# Mutating a nanobody against a Kazal-like domain

The target is a Kazal-like domain-containing protein from Neognathae.

Target sequence: EMDGAAGKGTEAACGNYDLRKGCTKIFDPICGTDNLLYGNECLLCFQNLQRNTNVRIKNRGMCQKPSPRSDSTQN

Starting nanobody, numbered sequentially along the chain: QVQLVETGGGLVQAGGSLRLSCAASGSISDVVAMGWFRQAPGKEREFVATIILNNGKTYYADSVKGRFTISRDNGKNMVYLQMHSLKPEDTAIYYCAAISRSGLYGGNLFPYWGQGTQVTVSS

Predicted complex (target, then binder):
């Protein structure tokens, strides 16, 4: 149950994954609160672990507005 | 490498319909999803629709829900965008894009893009 006071997204269920074994390569898109598209929830969890971040789920599915993660500043 | 070629763009009256097609070739066994993005002059490229190739699940931008339908030709490497009830605001270059399995881990999820096809909706 989410507190609706702020649009800060939903905590990913990272305890359901064994990140030491890696993630499946099944595309099941998640839009993060950083406005980046993740290939699935496990991959969002993996990136949080790798980068010591706490990106949450903004929405399940595609990001409605493309993120500049595609290197809009250089590429 | 994957090559994507869009067809079906053109000039259409507001309220009209148009169907875009995207043909994929090359290393297509690595493609897990295909989709459409669009870019109007002076605006950032925006998401339109995506279809997951193994299960057919679809996703749409809020601005096109109920008007656009993405579909796939079974056994072919073709994806279609059927557009109905077109508005002048839909005027843009429409790009086909593909998601590769190898890009899922922190890489570029959309490494493959077509050259784009122009859709112009007149009032």
């Amino acid at each position: 149950e989410m507190d609706g006071a702020a649009g800060k997204g939903t905590e990913a269920a990272c305890g359901n994954y064994d990140l030491r074994k890696g993630c499946t390569k099944i595309f099941d898109p998640i839009c993060g609160t950083d406005n980046l598209l993740y290939g699935n929830e496990c991959l969002l969890c993996f990136q949080n672990l790798q980068r010591n971040t706490n990106v949450r789920i903004k929405n399940r599915g595609m990001c409605q507005k493309p993120s500049p993660r595609s290197d809009s500043t250089q590429n | 490498q994957v090559q994507l070629v869009e067809t079906g763009g053109g000039l259409v009256q507001a309220g009209g319909s148009l169907r875009l097609s995207c043909a994929a070739s090359g290393s297509i066994s690595d493609v897990v999803a295909m989709g459409w993005f669009r870019q109007a002059p002076g605006k950032e490229r925006e998401f339109v629709a995506t279809i997951i190739l193994n299960n057919g699940k679809t996703y749409y931008a809020d601005s096109v829900k109920g008007r656009f339908t993405i579909s796939r030709d079974n056994g072919k490497n073709m994806v279609y965008l059927q557009m109905h009830s077109l508005k002048p605001e839909d005027t843009a270059i429409y790009y086909c894009a593909a998601i590769s399995r190898s890009g899922l881990y922190g890489g570029n999820l959309f490494p493959y893009w077509g050259q784009g096809t122009q859709v112009t909706v007149s009032s």

Every structure and binding effect described here is computed, and none has been measured.

## Alanine 33 to isoleucine, isoleucine 99 to valine, leucine 104 to proline

The starting nanobody is our first working design. Its Ala33, in the binding loop CDR1, and Ile99, in CDR3, both touch the target's Phe27. Leu104, also in CDR3, lies against the target's Lys25 and Phe27. Is this candidate predicted to bind more strongly?

No, it appears to bind far more weakly, with no dependable docking position. Extra bulk at 33 or a rigid proline at 104 could disturb the fit around Phe27, but the mutations cannot be judged separately.

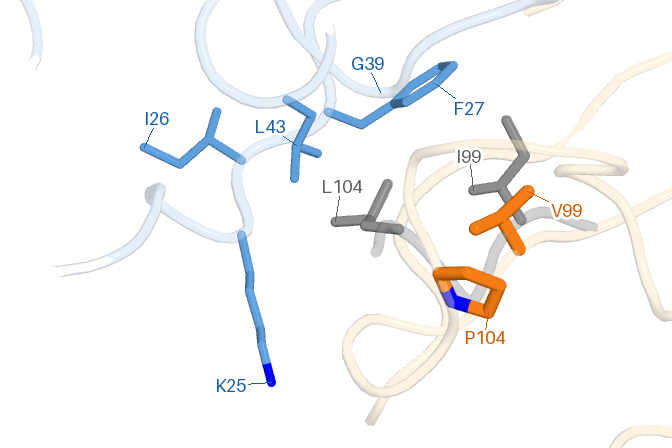
Leucine 104 to proline and isoleucine 99 to valine, overlaid on the earlier pose near Lys25 and Phe27, with old side chains gray, new ones orange and target residues blue. Each close-up shows one of several predicted models, with close polar atoms joined by dashes; a bond that most other predictions lack is treated as absent in the text.

## Threonine 50 to glutamate, glycine 106 to arginine

Thr50 in CDR2 rests against the target's Met62, while Gly106 in CDR3 grazes Gln47 on the target's helix. If you were choosing a candidate to order, would you expect better or worse binding?

Worse; predicted binding drops sharply, and the complex cannot be modelled with confidence. Burying a charge beside a greasy methionine is one plausible cost, and arginine may not fit where glycine did.

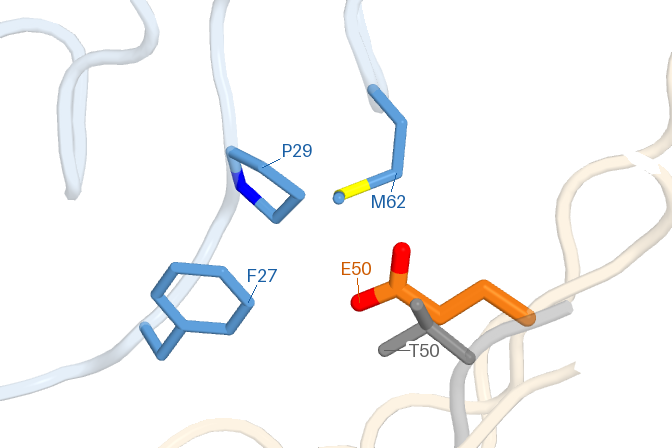
Threonine 50 to glutamate, with the target's Phe27, Pro29 and Met62.

## Arginine 101 to tyrosine, glycine 106 to lysine

Arg101 in CDR3 lies along the target's Lys25, and Gly106 skims Gln47. Is predicted binding impaired?

Yes, it is impaired. Tyr101 keeps the Lys25 contact, Lys106 finds no lasting partner, and the binder's Leu109 gains the target's Gly39. These contacts do not explain the loss, though both candidates with a long, positive side chain at 106 have fared poorly.

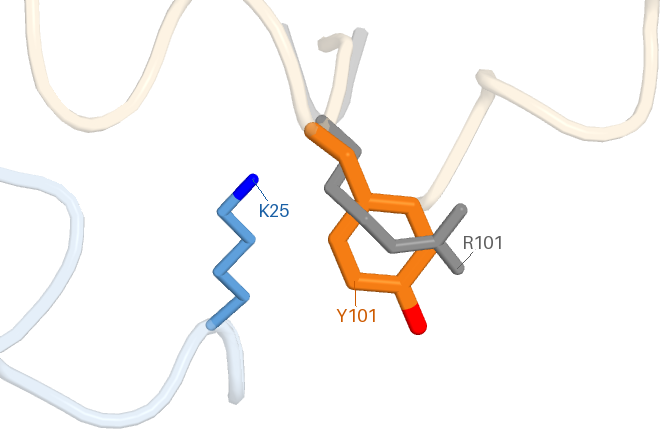
Arginine 101 to tyrosine, beside the target's Lys25.

## Valine 32 to methionine, threonine 50 to isoleucine, tyrosine 59 to valine

Val32 in CDR1 touches the target's Phe27, and Thr50 meets Met62. Tyr59 in CDR2 spreads across the target's loop residues Pro29, Gly61 and Met62. Does the model predict stronger binding?

No, binding appears much weaker, and no reliable arrangement emerges. All the new side chains are hydrophobic, but shape matters too: valine probably cannot cover the surface that tyrosine's flat ring does.

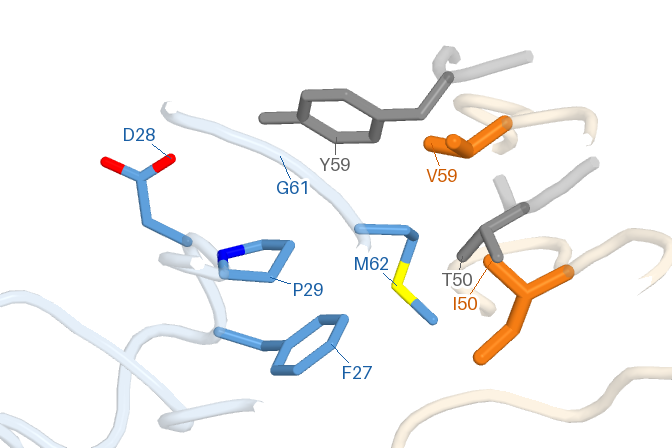
Tyrosine 59 to valine and threonine 50 to isoleucine, near the target's Pro29, Gly61 and Met62.

## Alanine 33 to glutamine, threonine 50 to histidine, leucine 104 to methionine

Ala33 and Leu104 both contact the target's Phe27, with Leu104 also reaching Lys25, while Thr50 adjoins Met62. Should you expect this candidate to bind better or worse?

Much worse, according to the prediction, which leaves its placement uncertain. Glutamine and histidine put larger polar groups where small residues met nonpolar ones, so crowding is a reasonable suspect.

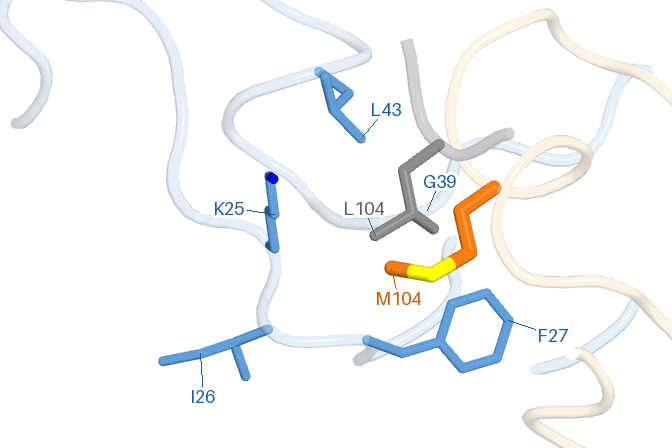
Leucine 104 to methionine, near the target's Lys25, Phe27 and Leu43.

## Valine 32 to methionine, isoleucine 99 to tryptophan, arginine 101 to aspartate

Val32 and Ile99 sit against the target's Phe27, and Arg101 against Lys25. Do these mutations harm predicted binding?

Yes, severely, and the model offers no trustworthy complex. Aspartate might seem a natural partner for lysine, but any benefit could be swamped if tryptophan and methionine overfill the space around Phe27.

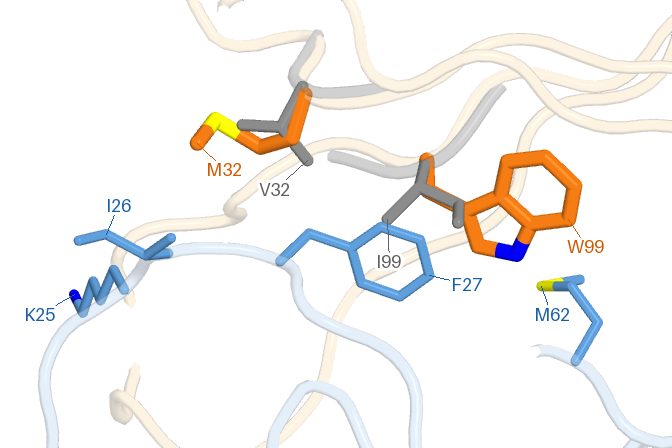
Isoleucine 99 to tryptophan and valine 32 to methionine, overlaid on the earlier pose around the target's Phe27.

## Tyrosine 59 to serine, leucine 104 to valine, tyrosine 105 to phenylalanine

Tyr59 covers the target's Pro29, Gly61 and Met62, and Leu104 meets Lys25 and Phe27. Tyr105 in CDR3 hydrogen-bonds to the backbone of the target's Cys23 and touches Lys25, Leu43 and Phe46. Is stronger binding predicted?

No, it appears far weaker, without a convincing docked structure. Shortening both 59 and 104 probably removes useful packing. Phenylalanine cannot make tyrosine's hydrogen bond, but that need not be the cause.

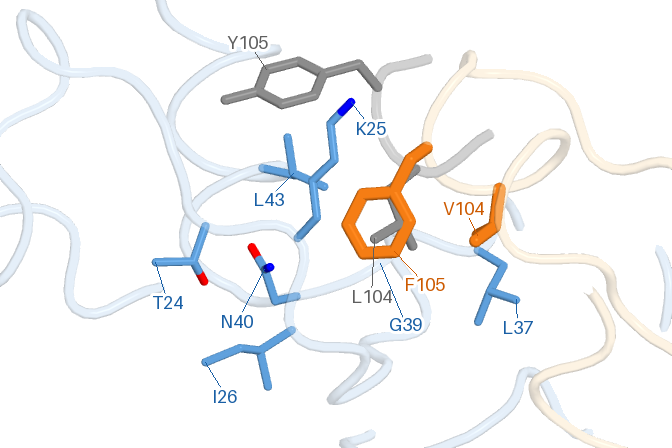
Tyrosine 105 to phenylalanine and leucine 104 to valine, near the target's Lys25, Ile26 and Leu43.

## Tyrosine 105 to aspartate, proline 111 to glycine

Tyr105 contacts the target's Cys23, Lys25, Leu43 and Phe46, while Pro111 in CDR3 has no steady partner on the target. Would you expect a better or worse binder?

Better; predicted binding improves, and both mutations enter the working design. Asp105 forms a salt bridge with Lys25, and Leu104 gains the target's Ile26. Meanwhile Val32 loosens from Phe27, and the binder's Phe110 loses the target's Leu37. Pairing opposite charges may outweigh the lost ring, although Gly111, still out of contact, could help by letting the loop relax.

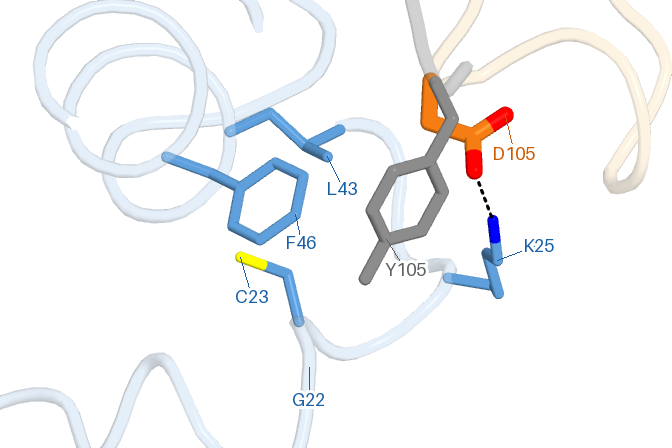
Tyrosine 105 to aspartate, with the target's Cys23, Lys25, Leu43 and Phe46.

## Leucine 104 to asparagine, aspartate 105 to asparagine

Leu104 now lies across the target's Lys25, Ile26 and Phe27, and Asp105 pairs with Lys25. Does predicted binding suffer?

Yes, greatly. Asn104 hydrogen-bonds to the Lys25 backbone but gives up leucine's packing, while Asn105 only brushes Lys25 and Leu43. One new hydrogen bond seems a poor exchange for hydrophobic contact and a salt bridge together.

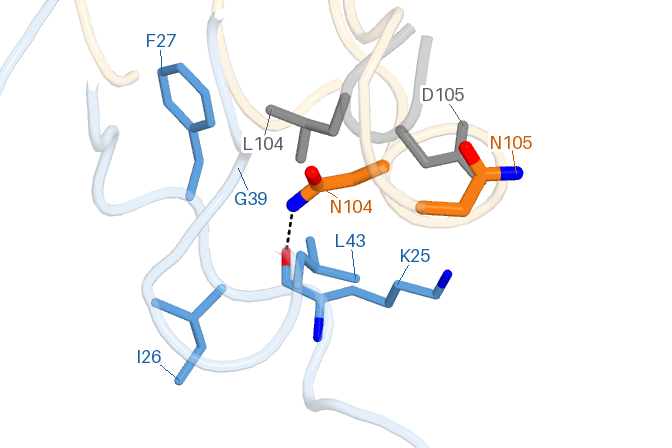
Leucine 104 to asparagine and aspartate 105 to asparagine, near the target's Lys25, Ile26, Phe27 and Leu43.

## Isoleucine 52 to tyrosine, isoleucine 99 to methionine, leucine 109 to serine

Ile52 in CDR2 and Ile99 both touch the target's Phe27. Leu109 in CDR3 rests on Leu37 and Tyr38 in a target strand. Is this candidate predicted to bind more tightly?

No, it appears to bind much more weakly, and its position is unresolved. Longer side chains may crowd Phe27, while serine offers little hydrophobic surface to the strand.

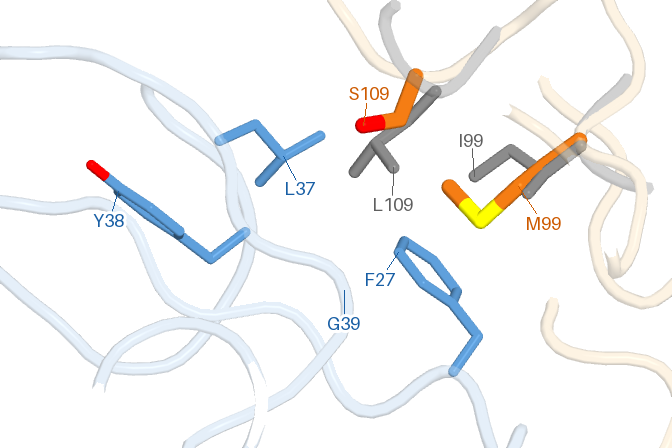
Leucine 109 to serine and isoleucine 99 to methionine, overlaid on the earlier pose near the target's Phe27, Leu37 and Tyr38.

## Glycine 107 to valine, leucine 109 to valine

Gly107 in CDR3 makes no steady target contact, while Leu109 touches Leu37 and Tyr38. Before ordering this candidate, would you expect a gain or a loss?

Neither; predicted binding is about the same, so the working design stays. Val107 reaches the target's Leu36, Tyr38 and Gln47, while Val109 keeps only Leu37. Elsewhere, the binder's Glu44 meets Pro66, Asp105 makes a backbone hydrogen bond with Gln47, and Phe110 regains Leu37, but Leu104 loses Ile26. The gains and losses may simply cancel.

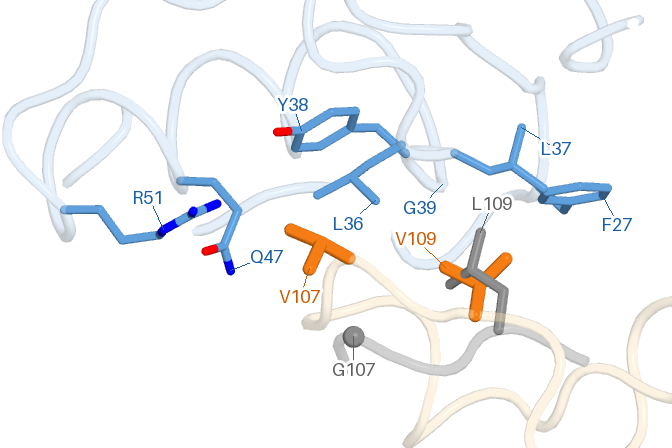
Leucine 109 to valine and glycine 107 to valine, with the target's Leu36, Leu37, Tyr38 and Gln47.

## Tyrosine 59 to serine, aspartate 105 to glutamate, phenylalanine 110 to serine

Tyr59 and CDR3's Phe110 both contact the target's Met62, with Tyr59 also covering Pro29 and Gly61. Asp105 holds the salt bridge to Lys25. Is modelled binding impaired?

Yes, badly, and no clear binding mode is found. Glutamate preserves the charge, so removing both aromatic rings from around Met62 is the likelier explanation, though it is not tested alone.

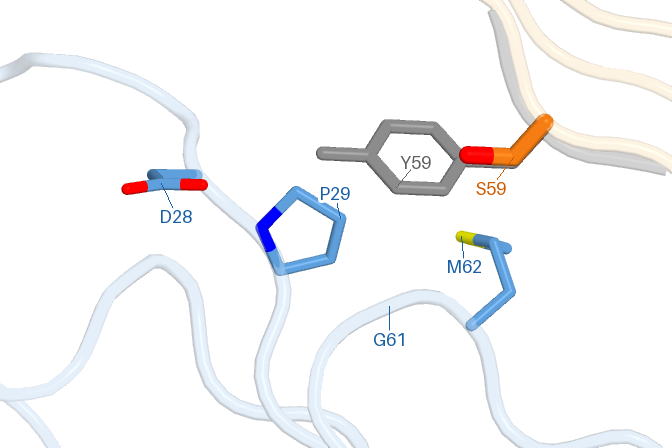
Tyrosine 59 to serine, overlaid on the earlier pose beside the target's Pro29, Gly61 and Met62.

## Tyrosine 59 to histidine, leucine 109 to isoleucine

Tyr59 lies over the target's Pro29, Gly61 and Met62, and Leu109 over Leu37 and Tyr38. Are these mutations predicted to strengthen binding?

No, it appears weaker. Both new residues keep the same partners, so the contacts do not explain the decline. Histidine's smaller, more polar ring or isoleucine's different branching may fit less snugly.

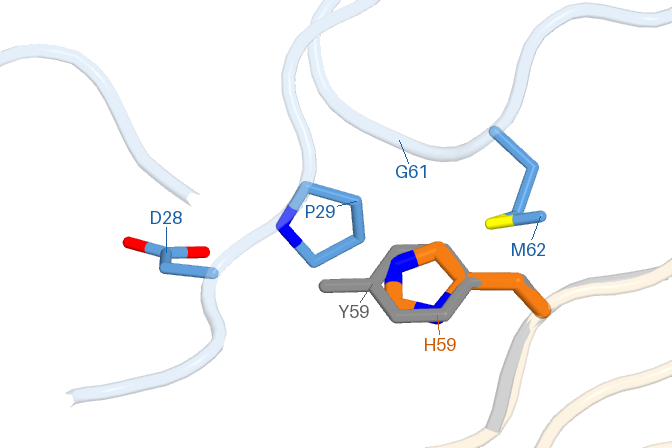
Tyrosine 59 to histidine, with the target's Pro29, Gly61 and Met62.

## Tyrosine 59 to valine, asparagine 108 to glutamate

Tyr59 spans the target's Pro29, Gly61 and Met62, whereas Asn108 in CDR3 has no lasting target contact. Is this candidate expected to do better or worse than the working design?

Far worse; predicted binding drops and the docking becomes unreliable. Glutamate may contribute, but every candidate replacing Tyr59 has lost ground, which suggests that its broad ring matters.

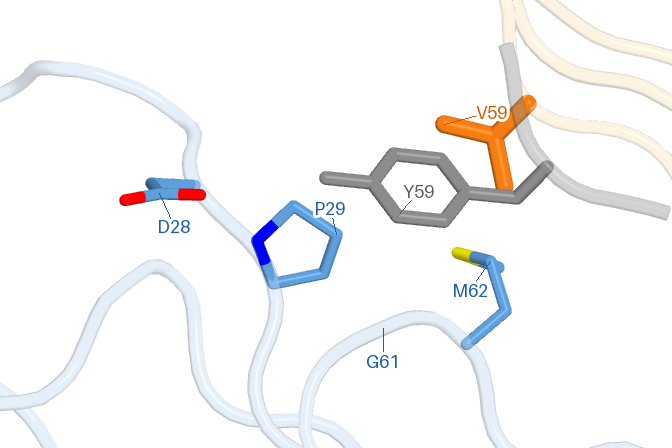
Tyrosine 59 to valine, beside the target's Pro29, Gly61 and Met62.

## Arginine 101 to lysine, leucine 109 to tyrosine, phenylalanine 110 to valine

Arg101 touches the target's Lys25, Leu109 meets Leu37 and Tyr38, and Phe110 meets Met62. Is predicted binding weakened?

Yes, by a large margin, and the nanobody docks differently. Tyr109 contacts Phe27, Leu37 and Gly39, while Lys101 and Val110 have no steady partners. Adding a ring at 109 while removing one at 110 may reshape the loop too much for the original fit.

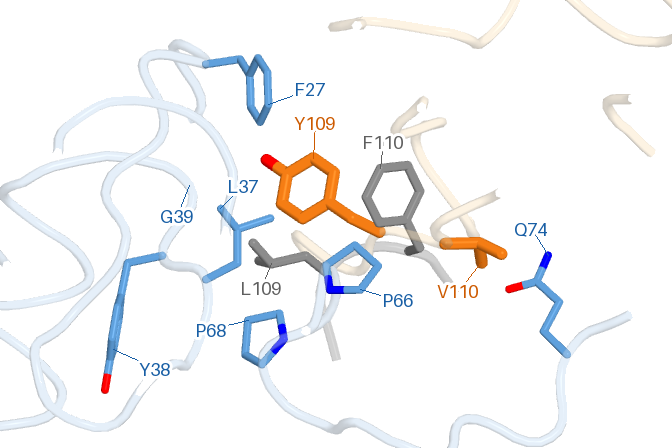
Leucine 109 to tyrosine and phenylalanine 110 to valine, with the target's Phe27, Leu37, Tyr38 and Gly39.

## Valine 32 to leucine, isoleucine 99 to valine, leucine 109 to proline

Val32 now only grazes the target's Phe27, Ile99 sits against it, and Leu109 lies on Leu37 and Tyr38. Is this candidate predicted to bind more strongly?

Yes, it appears to, and it becomes the working design with all three mutations. Leu32, Val99 and Pro109 all contact Phe27, and Pro109 keeps Leu37 while leaving Tyr38. Phe110 gains Phe27 and Leu37, and Leu104 gains Leu43. The likely benefit is a closer hydrophobic enclosure of Phe27, though no single mutation can take the credit. Valine at 99 also appeared in the first candidate, so its effect depends on what accompanies it.

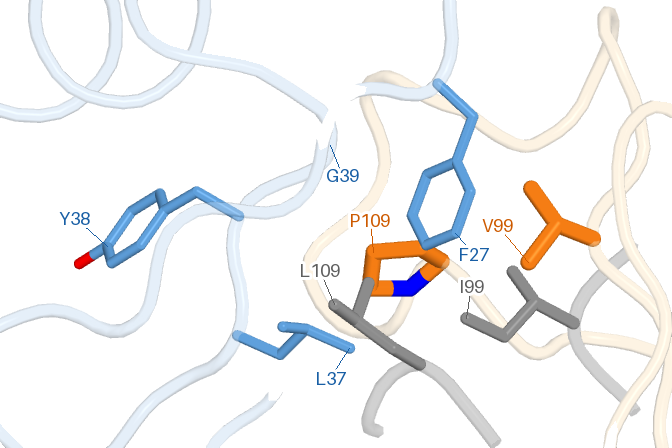
Leucine 109 to proline and isoleucine 99 to valine, with the target's Phe27, Leu37 and Tyr38.

## Threonine 50 to glycine, glycine 107 to histidine

Thr50 rests against the target's Met62, and Gly107 just reaches Leu37. Would you order this candidate expecting better binding, or pass on it expecting worse?

Expect much worse; predicted binding falls steeply. Gly50 loses Met62, His107 only skims the target's Arg51, and Leu104 loses Leu43. Both larger and smaller residues at 50 have now accompanied large losses, hinting that threonine's size suits the space, although histidine could also be displacing CDR3.

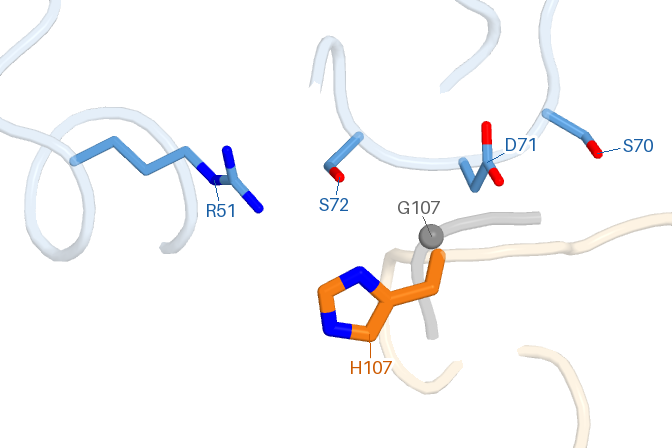
Glycine 107 to histidine, with the target's Arg51, Ser70, Asp71 and Ser72.

## Arginine 101 to leucine, serine 102 to aspartate

Arg101 lies along the target's Lys25, while Ser102 in CDR3 makes no steady contact. Is predicted binding impaired?

No, it is preserved, and the working design is unchanged. Leu101 still touches Lys25, and Asp102 finds no partner. Position 101 seems to supply packing that needs no positive charge, and an acid merely near a lysine brings no evident gain.

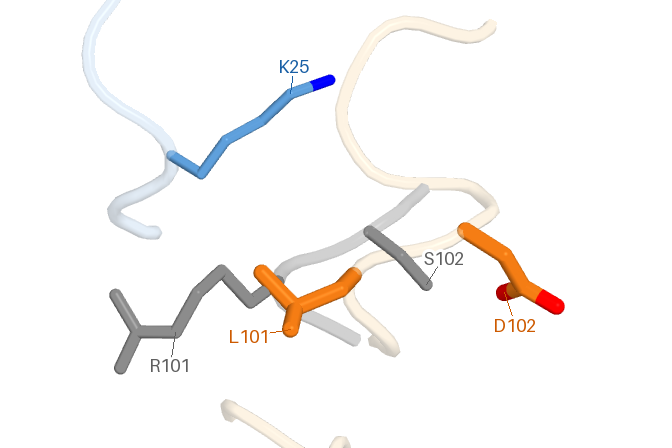
Arginine 101 to leucine and serine 102 to aspartate, near the target's Lys25.

## Leucine 32 to valine, methionine 34 to alanine

Leu32 contacts the target's Phe27, while Met34 in CDR1 has no steady target contact. Does the model predict stronger binding?

No, it appears comparable, so neither mutation is kept. Val32 only brushes Phe27, Ala34 stays out of contact, and the binder's Asp62 loses its packing against the target's Gln64. This suggests that leucine at 32 is not essential to the earlier gain.

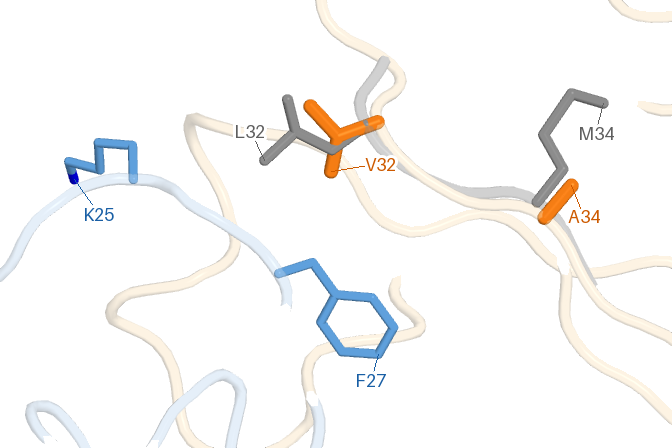
Leucine 32 to valine and methionine 34 to alanine, with the target's Lys25 and Phe27.

## What this target wants from a binder

The best design overall carries valine 32 to leucine, isoleucine 99 to valine, tyrosine 105 to aspartate, leucine 109 to proline and proline 111 to glycine. It is predicted to bind better than the starting nanobody, with moderate confidence in the modelled interface.

Final sequence: QVQLVETGGGLVQAGGSLRLSCAASGSISDVLAMGWFRQAPGKEREFVATIILNNGKTYYADSVKGRFTISRDNGKNMVYLQMHSLKPEDTAIYYCAAVSRSGLDGGNPFGYWGQGTQVTVSS

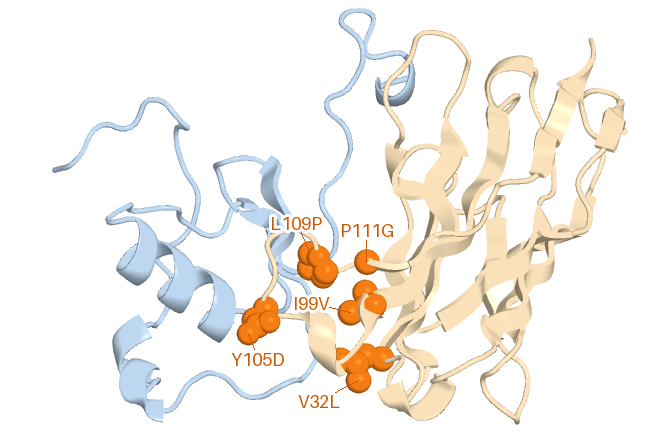
The final complex, with the target pale blue, the binder pale orange and side chains that differ from the start as orange spheres.

The predictions favor enclosing the target's Phe27 with closely fitted nonpolar side chains, here the binder's Leu32, Ala33, Ile52, Val99, Leu104, Pro109 and Phe110. Pro109 and Phe110 also cover the target's Leu37. At the target's Lys25, they favor a hydrophobic leucine at 104 beside a negatively charged aspartate at 105, while 101 accepts arginine or leucine.

Around the target's Met62, the predictions favor a small threonine at 50 and aromatic rings at 59 and 110, alongside the framework's Phe47. The binder's Tyr60 and Asp62 add backbone hydrogen bonds with the target's Gln64.

Since mutations always come in groups, the cautions are inferences. The predictions argue against bulky residues at 33, 52 and 99, long positive side chains at 106, and replacing Thr50, Tyr59, Leu104 or Phe110.